Nanobody swaps against ClpS

The target was the ATP-dependent Clp protease adapter protein ClpS from Aphanothecaceae.

Target sequence: MTTEVIEKRSTSSATVRKPAPRYRVLLHNDDFNSMEYVVQTLMQTVAGMTQPQAVDIMMEAHTNGTALVITCALEHAEFYCETLKNHGLTSSIEPDE

Starting nanobody, numbered sequentially along the chain: QVQLVESGGGLVQAGGSLRLSCAASGFTFDISAVWWYRQAPGKEREWVAAILFSVDSIWYADSVKGRFTISRDNAKNTVYLQMNSLKPEDTAVYYCNVEVLISERRSRHYWGQGTQVTVSA

A model of the two together, with the target as the first chain:
């Protein structure tokens, strides 16, 4: 609790200490990839995603233009987004605010 | 040659019913879904309902849920949209859109010419 300790490796100097930011991974509509491929890719990319969940996400993207895939920490969000893009889908991330 | 023919539109009083048909022919690829859209005068085209064959599910927009029903007749390669309890706000040109798989990954969409539905008060 003393001033000396704080100068080194101190997280308690973190007046900027914040909850770890979370990011939303979005899927955007595209009319070229088949619905089956979108559903399959979502299930392969996001661990634990079921077919009904993937269909819901695909339908929301198709009917509303954009769907939320998952909310997670930045590193995972970047991984999911890049993986979806590498499979030819349109994806982005944004802060969960 | 691929052809889509919508039919079944017409004039009906509020509370009435119509059944639209989307008949597809000439497709050499697997049809994976049939989508219904509508467009009212001066408005943007909006999605109404869909039947997704590959995942065996049927979906409806909130504005028509409980009133509209999709069905199909595989022998005739035809999808129907049964529209009950019609309201003046259902007035629009109705379009079917057939999605076909052209490969494991890619699909193509074909649009019909549309059929007019007019619901009078």
């Amino acid at each position: 609790m003393t001033t000396e300790v704080i100068e080194k490796r101190s997280t308690s100097s973190a007046t900027v200490r914040k909850p770890a930011p979370r990011y939303r991974v979005l899927l955007h509509n595209d009319d070229f990839n088949s619905m089956e491929y979108v559903v399959q890719t979502l299930m392969q990319t996001v661990a634990g995603m079921t077919q009904p969940q993937a269909v819901d996400i695909m339908m929301e993207a198709h009917t509303n233009g954009t769907a939320l895939v998952i909310t997670c920490a930045l590193e995972h969000a970047e991984f999911y987004c890049e993986t979806l893009k590498n499979h030819g889908l349109t994806s982005s991330i944004e802060p969960d605010e | 040659q691929v052809q889509l023919v919508e039919s079944g539109g017409g004039l009906v009083q509020a509370g009435g019913s119509l059944r639209l048909s989307c008949a597809a022919s000439g497709f050499t690829f697997d049809i994976s879904a049939v989508w219904w859209y509508r467009q009212a005068p001066g408005k943007e085209r909006e999605w109404v309902a869909a039947i997704l064959f590959s995942v065996d599910s049927i979906w409806y927009a909130d504005s028509v849920k409980g009133r509209f029903t999709i069905s199909r007749d595989n022998a005739k390669n035809t999808v129907y949209l049964q529209m009950n309890s019609l309201k003046p706000e259902d007035t629009a040109v109705y379009y079917c859109n057939v999605e076909v798989l052209i490969s494991e990954r890619r699909s193509r969409h074909y649009w019909g010419q549309g059929t007019q539905v007019t619901v009078s008060a």

Every structure and outcome here was computed, with nothing measured in a lab.

1. Mutant E104→D + S107→Y had greatly diminished predicted binding compared with the starting design, which remained the baseline. In the binder's CDR3, E104 had grazed target S34 and Y37, and S107 had rested against target S34. The mutant could not be placed reliably. Tyrosine may have been too bulky beside this target loop, but neither swap was tested alone.

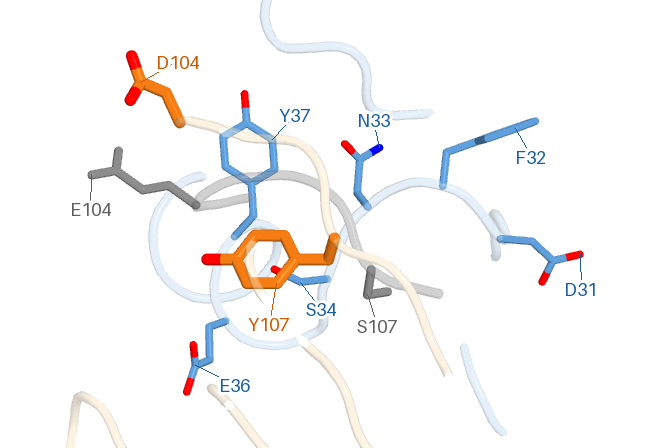
S107→Y and E104→D near target F32, S34 and Y37, with old side chains gray, new ones orange and target residues blue. The close-ups each come from a single predicted structure, whose polar contacts are dashed; the discussion ignores those that don't recur across predictions.

2. For V55→T + L101→I, the prediction was a large setback. Binder V55 in CDR2 had touched the target's own V55, and L101 in CDR3 had lain against target E36. No dependable binding mode emerged. Threonine adds a hydroxyl to a nonpolar contact and isoleucine branches closer to the backbone, so either modest change could have mattered.

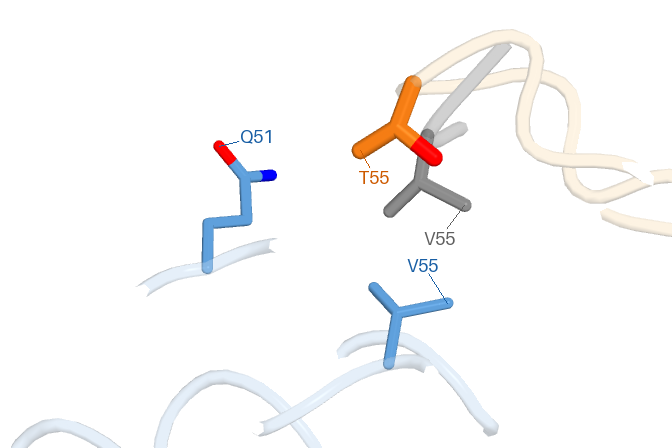
V55→T beside target Q51 and V55.

3. Relative to the baseline, L52→V + S107→D sharply weakened the modelled association. L52 in CDR2 had sat against target M35 and M59, and binder S107 against target S34. The mutant's position was uncertain, so a shorter reach toward the methionines and an unwelcome charge near the loop were only possible explanations.

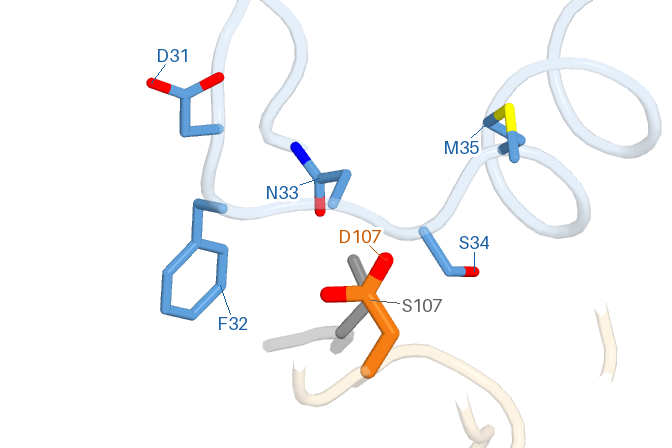
S107→D beside target D31 through M35.

4. It would seem that S54→F + E104→P left predicted affinity much higher, and this became the baseline. In CDR2, S54 had hydrogen-bonded to target E36, whereas F54 spread across target M35, E36, V39 and M58. The ring plausibly suited this largely nonpolar helical patch. In CDR3, the glancing contacts of E104 gave way to a backbone hydrogen bond from P104 to target S34. Binder W35 and E99 also gained contact with target M35. Either swap could have contributed.

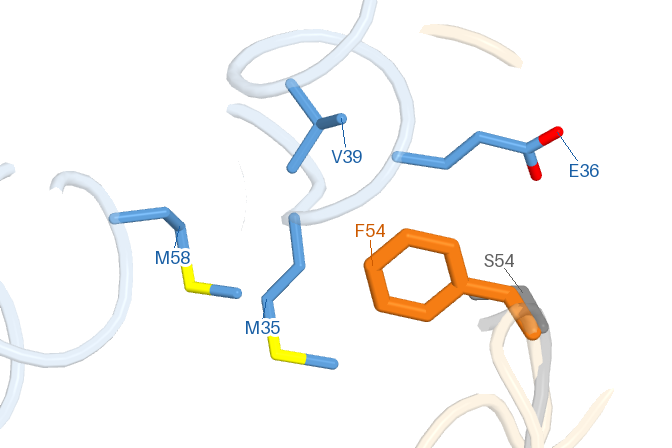
S54→F among target M35, E36, V39 and M58.

5. Mutant F53→I + R106→Y showed enhanced computed binding and was carried forward. Position 53 in CDR2 had no consistent contact before or after. In CDR3, Y106 stayed against target F32 but gave up arginine's hydrogen bond to target N33. Binder W35 reached target T63, while binder F54 lost target M58 and binder R105 lost a bond to the target H87 backbone. Pairing aromatic rings may have helped, but these mixed changes did not clearly explain the gain.

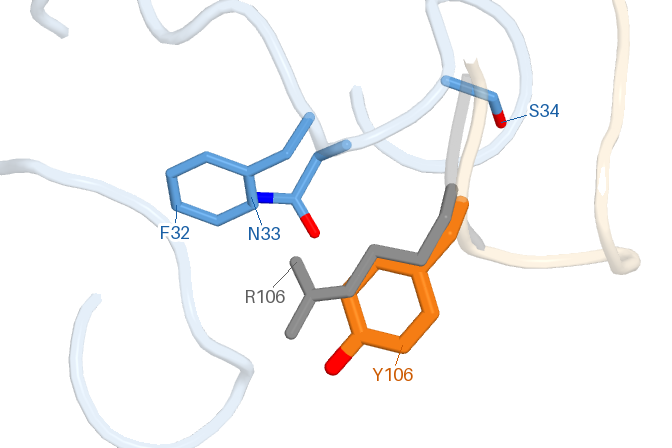
R106→Y beside target F32, N33 and S34.

6. L52→M + L101→F amounted to a large predicted setback. In the baseline, binder L52 leaned on target M59, while binder L101 only brushed target S34. Longer or bulkier side chains may not have fitted, though the modelled complex was too uncertain to show a cause.

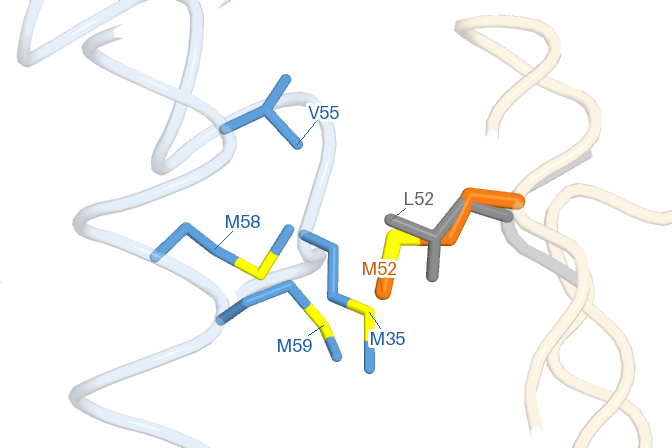
L52→M among target M35, V55, M58 and M59.

7. Against the baseline, F54→I + Y106→N greatly weakened the computed association. Binder I54 kept target E36 but no longer reached M35 or V39, and binder N106 merely skimmed target F32 and S34. Binder W35 and E99 also lost target M35, although binder L52 gained it. Removing both rings probably left the target's nonpolar surfaces less well covered.

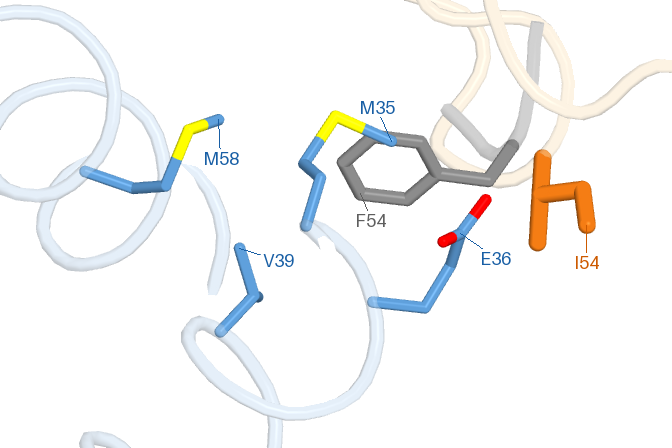
F54→I among target M35, E36, V39 and M58.

8. W35→M + R105→L appeared to leave expected affinity far lower. W35 in CDR1 had spanned target M35, M59, H62 and T63; methionine retained only target M35 and H62. In CDR3, L105 kept the main-chain bond to target S34 and the contact with target Y37, but lost the bond to N33 and another to S34. Losing tryptophan's broad face was a plausible cause, though it was not isolated.

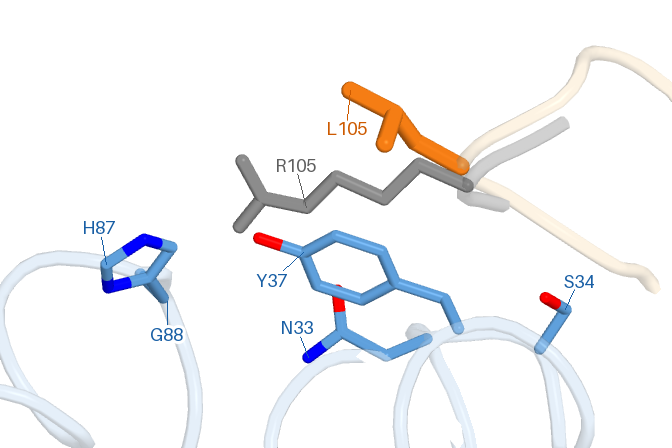
R105→L near target N33, S34, Y37 and H87.

9. Mutant A33→N + R105→M roughly preserved predicted binding and was not adopted. Position 33 in CDR1 still only grazed target M35. Binder M105 kept and lost the same contacts as leucine had, and binder F54 regained target M58. This suggested that position 105 could do without a positive charge or a bond to target N33, casting more suspicion on the tryptophan swap in mutant 8.

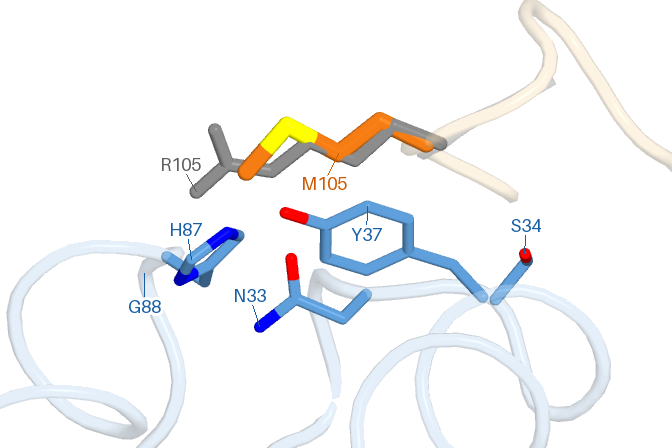
R105→M near target N33, S34, Y37 and H87.

10. The computed result for R105→T + H109→T was a large setback. Binder R105 had bonded to target N33 and S34 and lain along target Y37, while H109 in CDR3 had lightly touched target M35 and H62. The mutant had no trustworthy placement. Short, branched threonine might have served poorly at 105, but the other swap could also have been responsible.

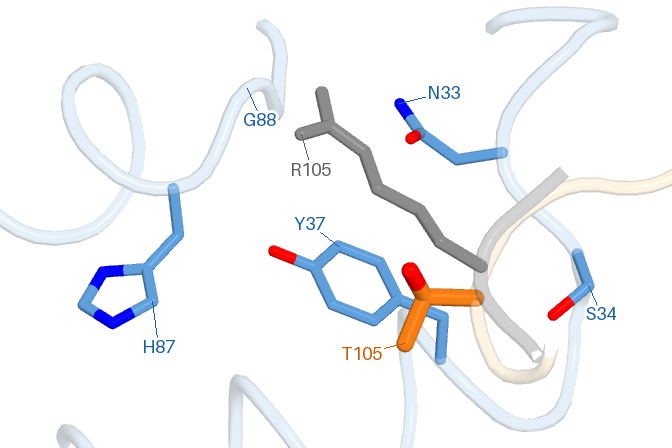
R105→T laid onto the earlier design's pose, near target N33, S34 and Y37.

11. Compared with the baseline, L52→Y + R105→L severely weakened the predicted association. Whether binder 52 still met target M59, or binder 105 the loop at target S34, could not be resolved. A large, hydroxyl-bearing ring may have fitted badly against the methionine, although leucine at 105 had also been part of an earlier loss.

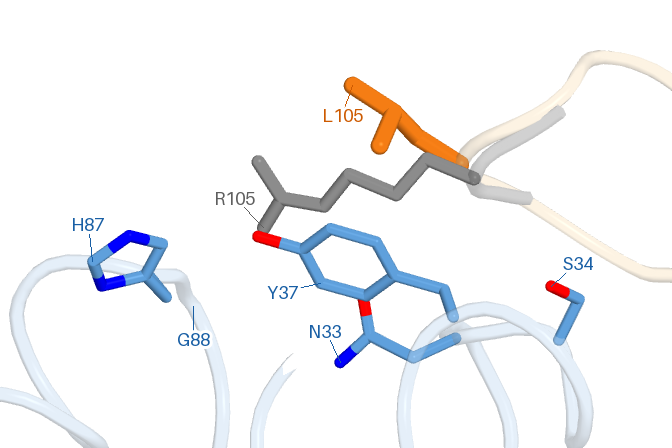
R105→L beside target N33, S34, Y37 and H87.

12. It seemed that A33→S + R105→Q left modelled affinity higher, and both swaps entered the baseline. Binder S33, like alanine, scarcely met target M35. Binder Q105 kept the bond to target N33, the main-chain bond to S34 and the contact with Y37, and added a hydrogen bond to the target H87 backbone. Binder Y106 also settled against target N33. Glutamine's neutral amide may have suited this polar site, though a contribution from serine was not excluded.

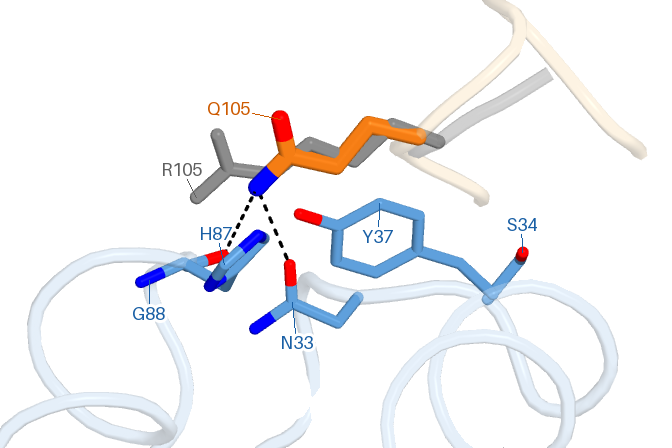
R105→Q near target N33, S34, Y37 and H87.

13. In mutant F54→M + Q105→D, predicted binding was greatly diminished. Like isoleucine earlier, binder M54 touched target E36 but missed M35 and V39. Binder D105 held on to target S34 and Y37 but lost the bonds to N33 and H87, perhaps because aspartate is shorter and its charged side chain cannot donate hydrogen bonds. A regained backbone bond from binder P104 to target S34 did not compensate.

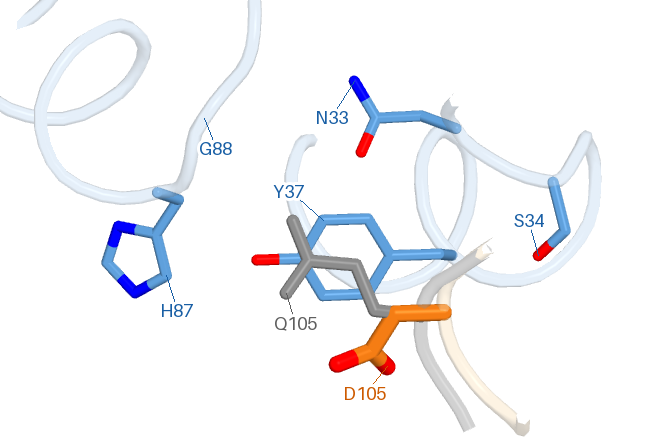
Q105→D near target N33, S34, Y37 and H87.

14. S103→N + Q105→R came out as a roughly neutral change in the prediction, so the baseline stood. Position 103 in CDR3 made no lasting contact either way. Binder R105 reproduced glutamine's interactions, including the bond to target H87. Backbone bonds to target S34 were gained, while binder Y106 lost target N33. Arginine's comparable showing cautioned against crediting glutamine alone for mutant 12.

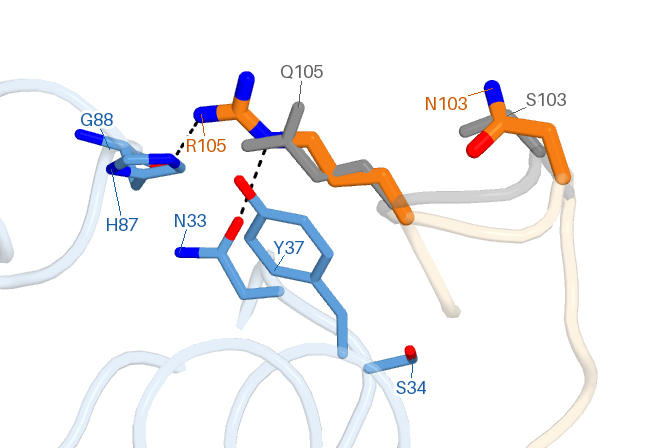
Q105→R and S103→N with target N33, S34, Y37 and H87.

15. Relative to the baseline, E99→D + S107→G weakened the modelled association. E99 in CDR3 had lain against target M35 and hydrogen-bonded to its backbone, which the shorter aspartate apparently could not reach. Binder G107 kept a main-chain bond to target F32 but lost serine's contact with target S34. The links from binder Q105 to target H87 and from binder Y106 to target N33 also disappeared.

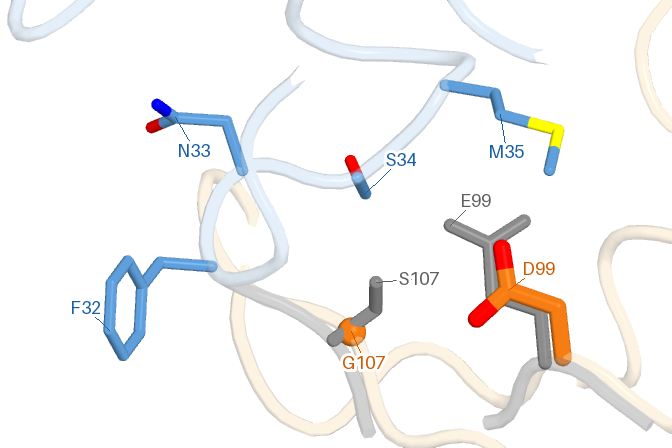
S107→G and E99→D beside target F32 through M35.

16. S33→K + L52→F seemed to leave computed affinity much lower. Binder K33 met target M35 and formed a salt bridge with E36, and binder F52 touched target M35 as well as M59. However, binder E99 now lay close to the like-charged target E36, and binder F54 lost target V39. Repulsion and disturbed packing may have outweighed the added contacts.

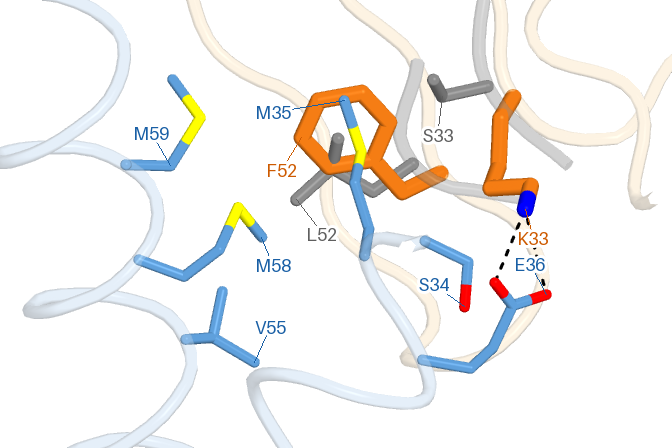
L52→F and S33→K near target M35, E36 and M59.

The best design was mutant 12, which carried A33→S + F53→I + S54→F + E104→P + R105→Q + R106→Y. Its predicted binding was far better than that of the start, and its interface was modelled with confidence.

Final sequence: QVQLVESGGGLVQAGGSLRLSCAASGFTFDISSVWWYRQAPGKEREWVAAILIFVDSIWYADSVKGRFTISRDNAKNTVYLQMNSLKPEDTAVYYCNVEVLISPQYSRHYWGQGTQVTVSA

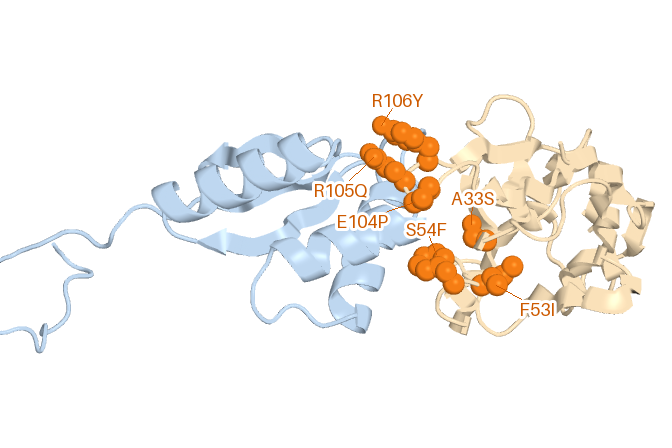
The final complex, with the target pale blue, the binder pale orange and side chains that differ from the start as orange spheres.

Against the target's helices, the predictions favored broad aromatic and nonpolar side chains: binder W35 over target M35, M59, H62 and T63, and binder F54 over target M35, E36 and V39. Binder W47, L52, V55 and W59 covered the surface around target V55 and M59, and the binder's framework Y37 hydrogen-bonded to target H62.

Along target F32 to M35, they favored a CDR3 with glutamate's reach at 99, an aromatic ring at 106, a small serine at 107, and main-chain bonds from 105 and 107. Position 105 accepted the long, flexible glutamine, arginine or methionine.

They disfavored mutants that replaced binder L52, removed the rings at 35, 54 or 106, shortened E99, or put leucine, threonine or aspartate at 105. Because swaps always came in pairs, each single-position preference remained an inference.